# Designing a minibinder against the Hpt domain-containing protein from Jannaschia

Target sequence (possibly one domain of the protein): MIDRSRIEELQQEIGTDDLSFIVSVYLDEARTTLDQMAQGLSAEDYARAAHFLRSGALNIGLSGIAVLAAQMVSEIAANLYIAQPISAVRLGEVLDQTMAELEAISAVA

Starting binder sequence: SEEDLAEMREVFLKMIKPAIKEKKKMKKKAKENGESNDPAEKYLTKKAKKAFKVIYELDLAFANQ

In silico complex, binder last:
Amino acid sequence: MIDRSRIEELQQEIGTDDLSFIVSVYLDEARTTLDQMAQGLSAEDYARAAHFLRSGALNIGLSGIAVLAAQMVSEIAANLYIAQPISAVRLGEVLDQTMAELEAISAVA
Amino acid sequence: SEEDLAEMREVFLKMIKPAIKEKKKMKKKAKENGESNDPAEKYLTKKAKKAFKVIYELDLAFANQ
Repeated sequence: MIDRSRIEELQQEIGTDDLSFIVSVYLDEARTTLDQMAQGLSAEDYARAAHFLRSGALNIGLSGIAVLAAQMVSEIAANLYIAQPISAVRLGEVLDQTMAELEAISAVA
Repeated sequence: SEEDLAEMREVFLKMIKPAIKEKKKMKKKAKENGESNDPAEKYLTKKAKKAFKVIYELDLAFANQ
């Protein structure tokens, strides 16, 4: 779920404590996105959610979220009229796994 | 693309590094005055949210080219 090379690069650039803080900010926004998906999103809002999730995840090395968000973008591009290509349940599972892996890294670091 | 990703990552660091430096300055001053770190943490939260929004907007701009 995590790009260790990118995480290590960021740790060197900004420090472990500040990286953890910034990752927590992203994950809080991702959970807000999850809540919105659970209530139902238009195709346009789903596309915006997918691009938001993808850009942040790629930037900070959350590869599990990035892969899921790339699938959301690809499915929208392939099927313009599909309103619900990826479920909130799957996003929730990926978020939980990502958090667990990050906590394991922090415990070792 | 890989070039687009590298640009987004560079923009993010250019935004976040000064914000972290300012937050550290705020925390040092708060410690000297026996004050809470809450204002420094709120500052960094706000700047991080803006940085994520900026790279999201940049990613959208790449998609429209």

Everything below is computed, not measured: a structure prediction model supplies the structures, and how it rates each interface decides whether a change counts as helpful, harmful or neutral. No assay stands behind any of it.

## Arg9Met and Asp59Lys

Arg9 is on the binder's first helix. It lies against the target's Arg6 and Asn59, its side chain hydrogen-bonds to the backbone of the target's Leu58, and its charge matches that of nearby Arg6. Asp59, on the second helix, forms a salt bridge with the target's Arg54 and rests on Ser55.

Applied to the incumbent, the pair is predicted to be roughly binding-neutral, so the incumbent stays. Met9 still covers Arg6 and Asn59 but loses the hydrogen bond. Lys59 now sits beside Arg54 with the same charge. Removing one like-charge pair at Arg6 while creating another at Arg54 may roughly cancel out.

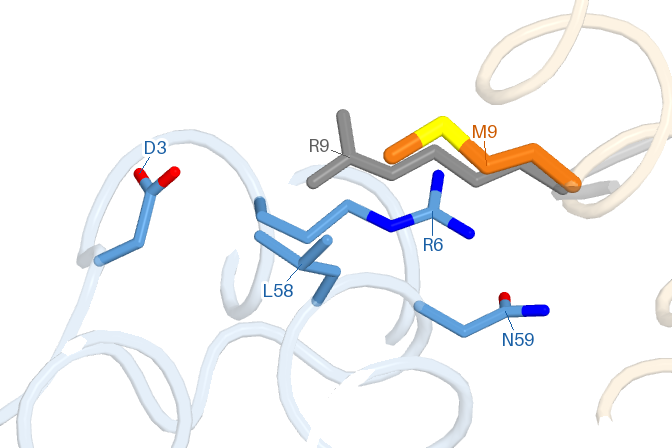
Close-up of Arg9Met, with the old side chain in gray, the new one in orange and target residues Asp3, Arg6, Leu58 and Asn59 in blue. In every panel, a dashed line is a polar contact in that particular model; the discussion ignores those that don't recur across predictions.

## Ile20Glu, Leu44Tyr and Ile55Phe

Ile20, on the first helix, packs against the target's Ile14 and Asp18. On the second helix, Leu44 covers the target's Phe21, and Ile55 sits on Ser55 and Asn59.

Predicted binding verdict for the three changes in the binder: worsened. The incumbent stays. Glu20 loses Ile14 and faces Asp18, Tyr44 reaches both Asp18 and Phe21, and Phe55 keeps the contacts of Ile55. The likeliest problem is Glu20, which puts a negative charge next to the target's negative Asp18, though the other two changes are not cleared.

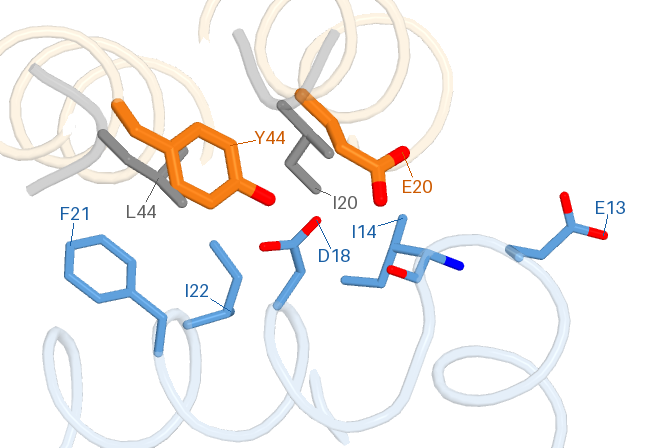
Close-up of Leu44Tyr and Ile20Glu with target residues Glu13, Ile14, Asp18, Phe21 and Ile22.

## Phe12Tyr and Ile20Phe

Phe12, on the first helix, packs on the target's Ile22, Asn59 and Ile60. Ile20, two turns further along, touches Ile14 and Asp18.

Annotation for the binder: this pair is predicted to make it bind the target far worse, and it is not carried forward. Tyr12 loses Ile60. Phe20 keeps its old contacts and adds Ile22, while the neighboring Ile16 loses that same residue. The larger ring at position 20 may crowd Ile16, but the contacts alone do not account for so large a drop.

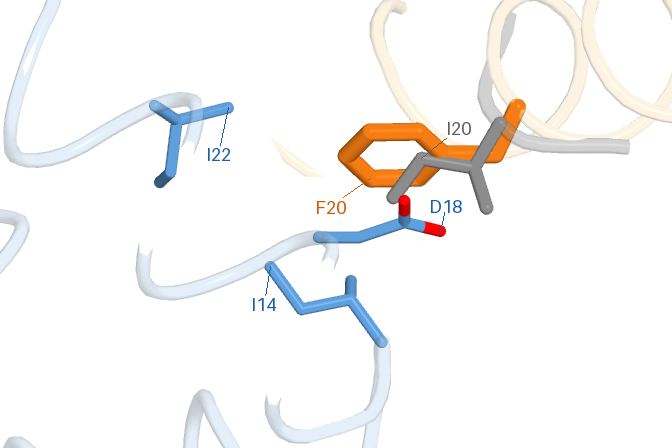
Close-up of Ile20Phe with target residues Ile14, Asp18 and Ile22.

## Phe52His and Ile55Lys

Phe52, on the second helix, lies among the target's Ile22, Tyr26, Gly56 and Ile60. Ile55, one turn on, packs on Ser55 and Asn59.

In this variant, recognition of the target is predicted to be far poorer, and the incumbent stays. The model no longer settles on a placement for the binder, so there are no new contacts to read. A plausible reason is that both changes swap greasy side chains for polar ones in the middle of the interface.

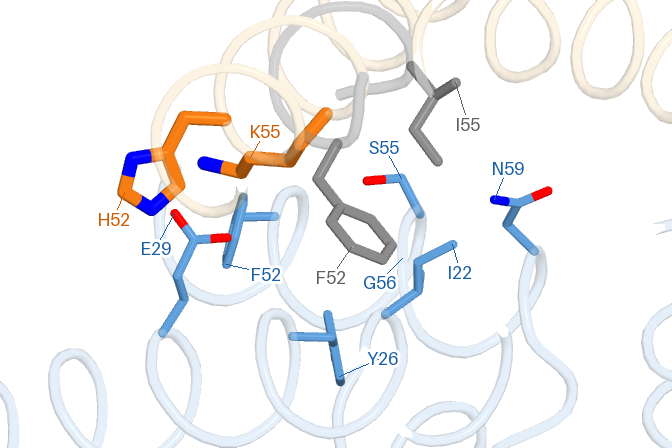
Close-up of Phe52His and Ile55Lys, laid onto the earlier design's pose, with target residues Ile22, Tyr26, Glu29, Phe52, Ser55, Gly56 and Asn59.

## Lys23Ala and Phe52Tyr

Lys23, near the end of the first helix, forms a salt bridge with the target's Asp18. Phe52 fills the same site among Ile22, Tyr26, Gly56 and Ile60.

Taken as a pair, these changes appear to be about binding-neutral in the prediction, and neither is kept. Ala23 has no lasting contact with the target. Tyr52 stays on Ile22, Tyr26 and Ile60, adds Val25, and its side chain hydrogen-bonds to the backbone of Ile22. Tyrosine keeps the aromatic ring, which may be why position 52 accepts it; its new hydrogen bond may also offset the lost salt bridge.

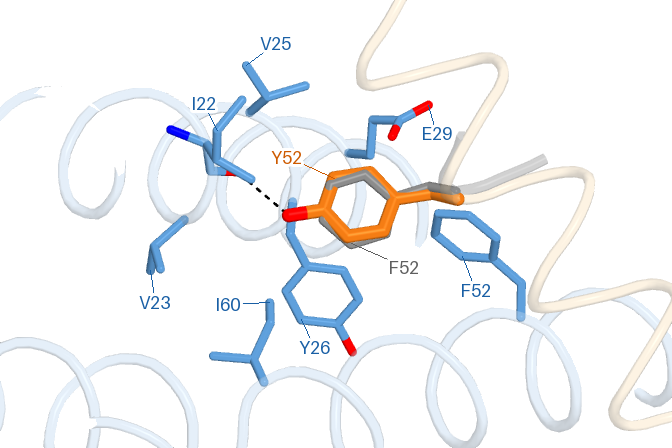
Close-up of Phe52Tyr with target residues Ile22, Val23, Val25, Tyr26, Glu29, Phe52 and Ile60.

## Arg9Asp and Glu41Gly

Arg9 is again the first-helix residue beside the target's Arg6, Leu58 and Asn59. Glu41, at the start of the second helix, rests on the target's Phe21.

Applied to the incumbent, this pair is expected to change binding little either way, and the incumbent stands. Asp9 forms a salt bridge with Arg6 but gives up Asn59 and the hydrogen bond to Leu58. Gly41 has almost nothing left to offer Phe21. The attraction between Asp9 and Arg6 probably makes up for some of what is lost.

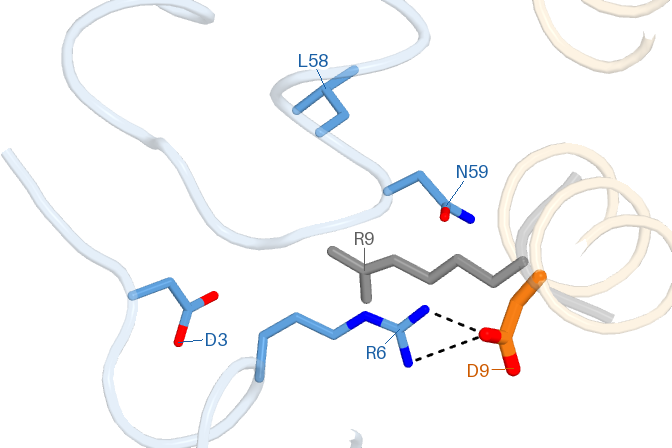
Close-up of Arg9Asp with target residues Asp3, Arg6, Leu58 and Asn59.

## Lys23Pro, Glu41Asp and Leu44Ile

Lys23 pairs with the target's Asp18 from the first helix. Glu41 and Leu44, on the second, both pack on Phe21.

Predicted binding verdict for this trio: worsened, so the incumbent remains. Pro23 makes no steady contact, while Asp41 and Ile44 both stay on Phe21. Proline fits poorly inside a helix, so a disturbed first helix is a reasonable suspect, but the trio does not separate its members.

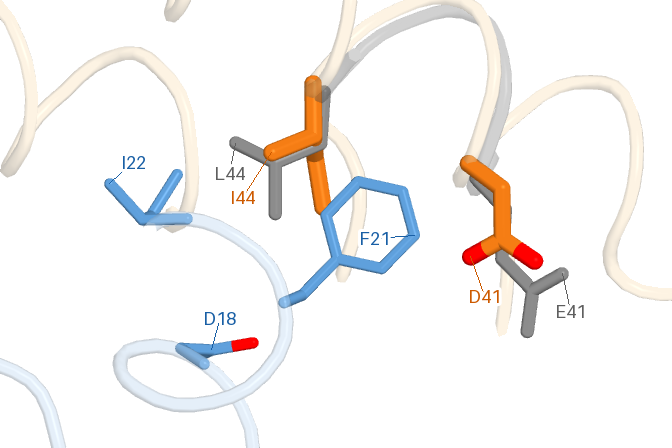
Close-up of Leu44Ile and Glu41Asp with target residues Asp18, Phe21 and Ile22.

## Ile20Val and Glu41Ser

Ile20 packs on the target's Ile14 and Asp18, and Glu41 on Phe21.

Annotation for the binder: the two changes are predicted to make it bind the target about as well as before. They are not carried forward. Val20 and Ser41 each keep the contacts of the residue they replace. Valine is only slightly smaller than isoleucine and just as greasy, which fits the small effect.

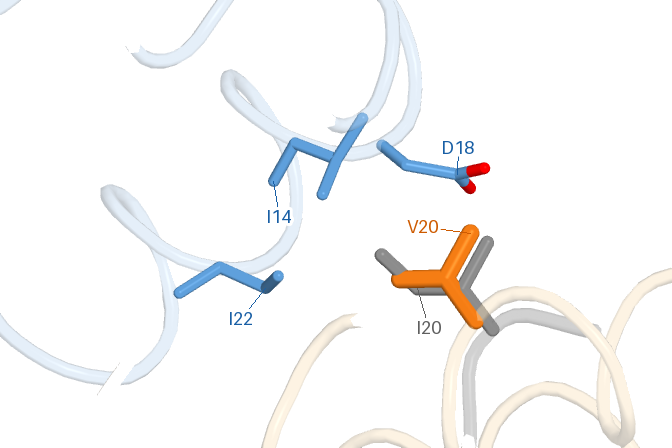
Close-up of Ile20Val with target residues Ile14, Asp18 and Ile22.

## Phe12Asp and Phe52Ile

Phe12 packs on the target's Ile22, Asn59 and Ile60 from the first helix. Phe52 meets Ile22 and Ile60 from the second, along with Tyr26 and Gly56.

In this variant, recognition of the target is predicted to be far poorer, and the incumbent stays. The binder's placement is lost, and no contacts can be assigned. Asp12 would set a bare charge against isoleucines, a likely cause, although the loss of the ring at position 52 may matter as much.

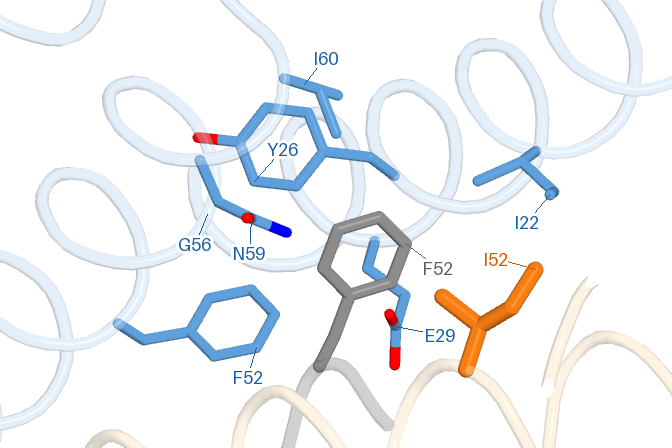
Close-up of Phe52Ile, laid onto the earlier design's pose, with target residues Ile22, Tyr26, Glu29, Phe52, Gly56, Asn59 and Ile60.

## Arg9Gln and Lys49Asn

Arg9 keeps its place by the target's Arg6, Leu58 and Asn59. Lys49, on the second helix, lies along Val25 and Glu29.

Taken together, these changes appear close to binding-neutral by prediction, and the incumbent is unchanged. Gln9 still covers Arg6 and Asn59 without the hydrogen bond to Leu58, and Asn49 keeps only Glu29. Gln9 also removes the like charge beside Arg6, which may balance the lost contacts.

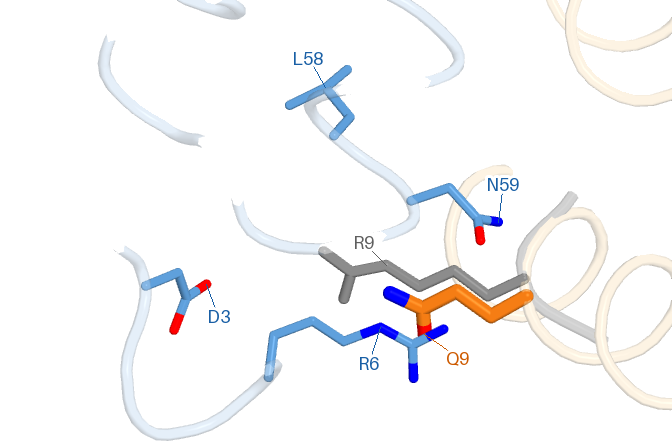
Close-up of Arg9Gln with target residues Asp3, Arg6, Leu58 and Asn59.

## Lys24Arg and Pro39Met

Lys24, late in the first helix, only brushes the target's Asp18. Pro39, at the start of the second helix, has no lasting contact with the target.

Applied to the incumbent, the pair is predicted to favor binding, and both changes are carried forward. Arg24 forms a salt bridge with Asp18, and its side chain hydrogen-bonds to the backbone of Ile14. Met39 still touches nothing steadily. The new polar contacts make Arg24 the more visible explanation, but Met39 could contribute indirectly.

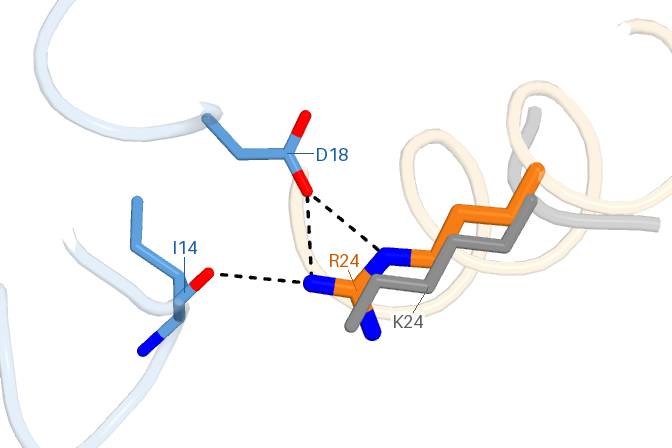
Close-up of Lys24Arg with target residues Ile14 and Asp18.

## Phe12Tyr, Ala48Asp and Asp59Tyr

In the new incumbent, Phe12 packs on the target's Ile22 and Asn59, and Ala48, on the second helix, on Val25. Asp59 holds Arg54 by a salt bridge, hydrogen-bonds to His51 and touches Ser55.

Predicted binding verdict for the three changes: much worsened. The incumbent stays. The model finds no reliable position for this binder. Asp48 would bring a charge up to greasy Val25, one likely reason among several, since Tyr12 and Tyr59 change at the same time.

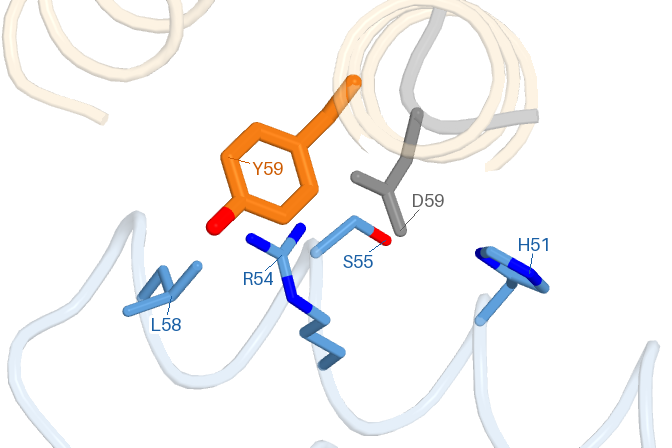
Close-up of Asp59Tyr, laid onto the earlier design's pose, with target residues His51, Arg54, Ser55 and Leu58.

## Met8Ser, Arg9Tyr and Ile55Arg

Met8, on the first helix, grazes the target's Ser55 and Asn59. Arg9 sits by Arg6, Leu58 and Asn59, and Ile55 packs on Ser55 and Asn59 from the second helix.

Annotation for the binder: the trio is predicted to make it bind the target worse, and it is dropped. Ser8 hydrogen-bonds to Asn59, and Tyr9 spreads over Arg6, Glu9, Leu10 and Asn59. Arg55 keeps Ser55, with a hydrogen bond from its own backbone, but loses Asn59 and comes near Arg54. That like charge may outweigh the added contacts.

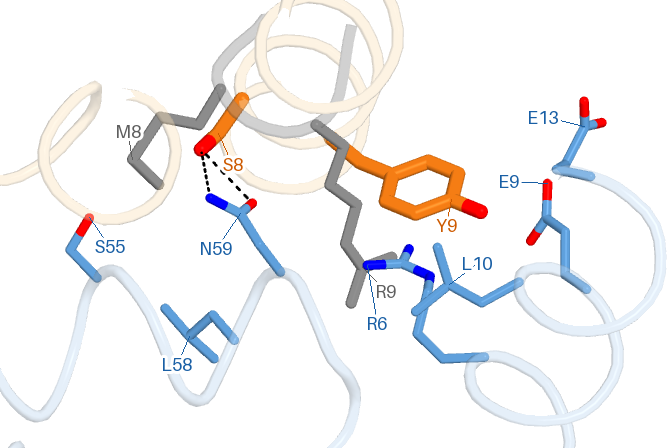
Close-up of Arg9Tyr and Met8Ser with target residues Arg6, Glu9, Leu10, Glu13, Ser55, Leu58 and Asn59.

## Leu13Tyr, Leu60Lys and Ala63Phe

Leu13, on the first helix, packs on the target's Glu13. Leu60, late in the second, packs on His51, which Ala63 just reaches.

In this variant, recognition of the target is predicted to be poorer, and the incumbent stays. Tyr13 hydrogen-bonds to Arg6 and touches Leu10 and Glu13, Lys60 remains on His51, and Phe63 reaches Arg54. Phe12, meanwhile, loses Ile22. The listed contacts mostly grow, so they do not explain the result.

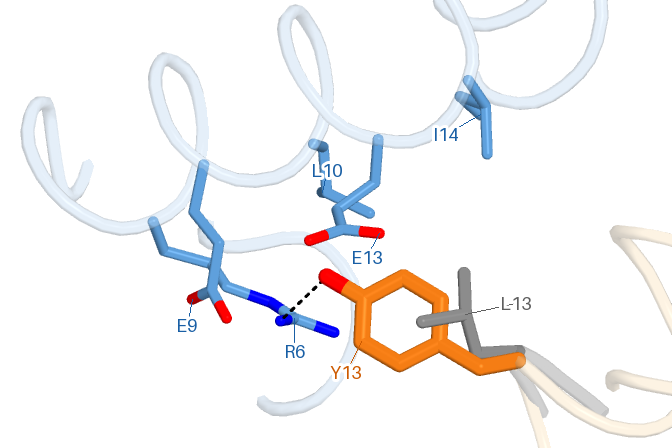
Close-up of Leu13Tyr with target residues Arg6, Glu9, Leu10, Glu13 and Ile14.

## Leu13Phe, Lys17Arg and Thr45Tyr

Leu13 and Lys17, one turn apart on the first helix, both meet the target's Glu13, Lys17 through a salt bridge. Thr45, on the second helix, lightly touches Phe21 and Val25.

Taken as a set, these changes appear nearly binding-neutral in the prediction, and none is kept. Phe13 adds Ile14 to Glu13, and Tyr45 packs firmly on Phe21 and Val25, but Arg17 has no steady partner. The larger aromatic surfaces may compensate for the missing salt bridge.

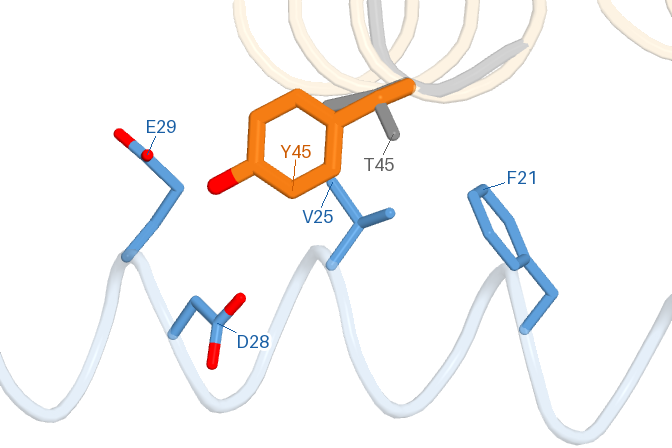
Close-up of Thr45Tyr with target residues Phe21, Val25, Asp28 and Glu29.

## Phe12His, Thr45Met and Ile55Leu

Phe12 packs on the target's Ile22 and Asn59, Thr45 touches Phe21 and Val25 lightly, and Ile55 covers Ser55 and Asn59.

Applied to the incumbent, the three changes are predicted to leave binding about level, and the incumbent stays. His12 gives up Ile22 but packs on and hydrogen-bonds to Asn59. Met45 settles on Phe21, and Leu55 keeps only Asn59. Leucine is as greasy as isoleucine and close in size, which probably keeps position 55 satisfied.

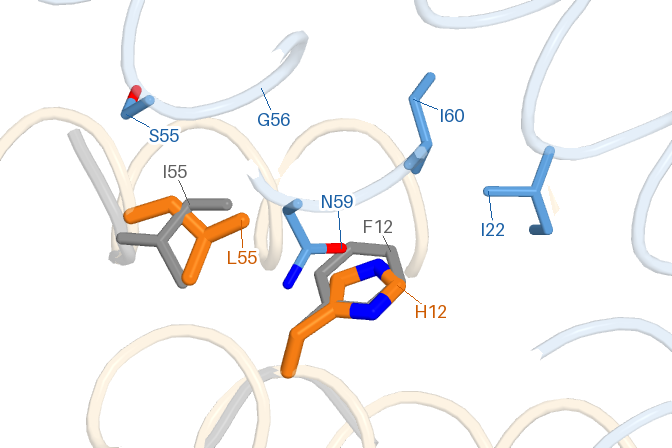
Close-up of Phe12His and Ile55Leu with target residues Ile22, Ser55, Gly56, Asn59 and Ile60.

## Arg9Phe, Ile20Val and Tyr56Ala

Arg9 lies by the target's Arg6, Leu58 and Asn59, and Ile20 by Ile14 and Asp18. Tyr56, on the second helix, spans Arg48, His51 and Phe52.

Predicted binding verdict for this trio: improved. All three changes are carried forward. Phe9 packs on Arg6, Leu58 and Asn59, and Val20 keeps both of its contacts. Ala56 retains only Phe52, plus a hydrogen bond from its backbone to Ser55. Phe9 may help by replacing a like charge beside Arg6 with greasy surface, but the trio does not show which change matters.

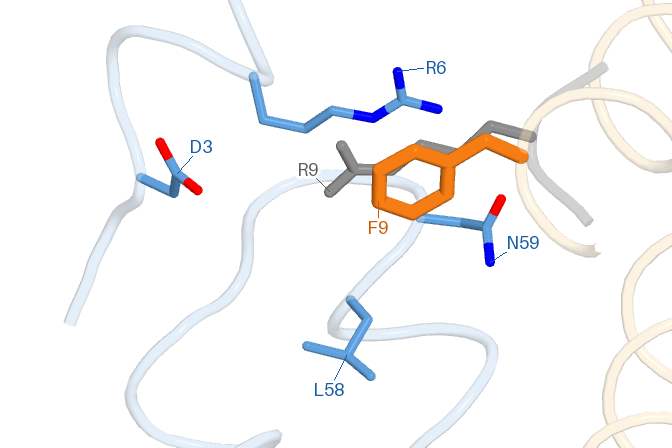
Close-up of Arg9Phe with target residues Asp3, Arg6, Leu58 and Asn59.

## Phe9His, Leu44Val and Asp59Ser

The incumbent's Phe9 packs on the target's Arg6, Leu58 and Asn59, and Leu44 on Phe21 and Ile22. Asp59 forms a salt bridge with Arg54, hydrogen-bonds to His51 and touches Ser55.

Annotation for the binder: these changes are predicted to make it bind the target worse, and the incumbent stays. His9 loses Leu58, Val44 loses Ile22, and Ser59 keeps His51 but not Arg54 or Ser55. Each new side chain covers less of the target, and the missing charge at position 59 is a likely part of the cost.

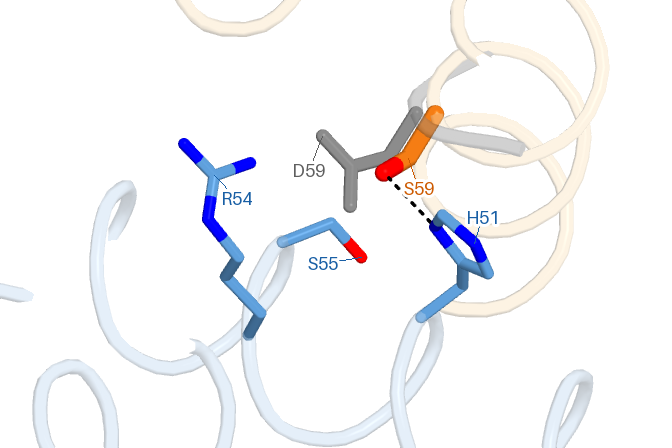
Close-up of Asp59Ser with target residues His51, Arg54 and Ser55.

## The final design

The best design overall is the incumbent carrying Arg9Phe, Ile20Val, Lys24Arg, Pro39Met and Tyr56Ala. It is predicted to bind far better than the starting binder.

Final binder sequence: SEEDLAEMFEVFLKMIKPAVKEKRKMKKKAKENGESNDMAEKYLTKKAKKAFKVIAELDLAFANQ

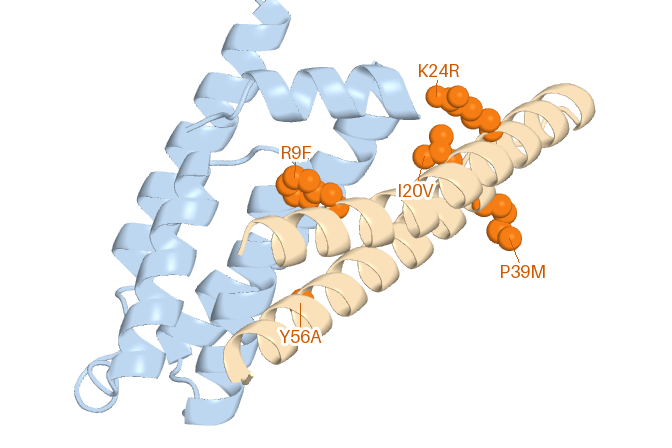
The whole final complex, with the target in pale blue, the binder in pale orange and the side chains that differ from the start as orange spheres.

## What this target wants from a binder

Every variant here combines changes, so these lessons are what the predictions favor, not proven effects of single residues.

The center of the interface is greasy. Position 52, set among the target's Ile22, Tyr26, Gly56 and Ile60, favors a large aromatic: Phe or Tyr holds up, while His and Ile appear only in variants that fail badly. Phe is the safest choice at position 12, where Tyr and Asp come with severe losses, though His is tolerated in one combination. Position 55 favors Ile or Leu over Lys or Arg. Leu44, facing Phe21, is best left alone, since Tyr, Ile and Val all occur in weaker variants. Position 20 suits a mid-sized greasy residue, Ile or Val, and not Glu or Phe.

Charge pays at the edges, where it meets its opposite. Arg24 opposite the target's Asp18 belongs to a favored pair, and Asp59 opposite Arg54 looks worth keeping, although Lys59 is tolerated once. The salt bridges of Lys17 and Lys23 seem more expendable, but proline at position 23 is a risk.

Position 9 is permissive. Met, Asp and Gln are all roughly neutral there, and Phe is part of the best design, while Tyr and His appear in weaker combinations. Position 41 also tolerates small residues.

The main things to avoid are charges against the greasy center, negative charge beside Asp18 and positive charge beside Arg54. More contacts do not guarantee a better prediction, as the Tyr9 and Tyr13 variants show.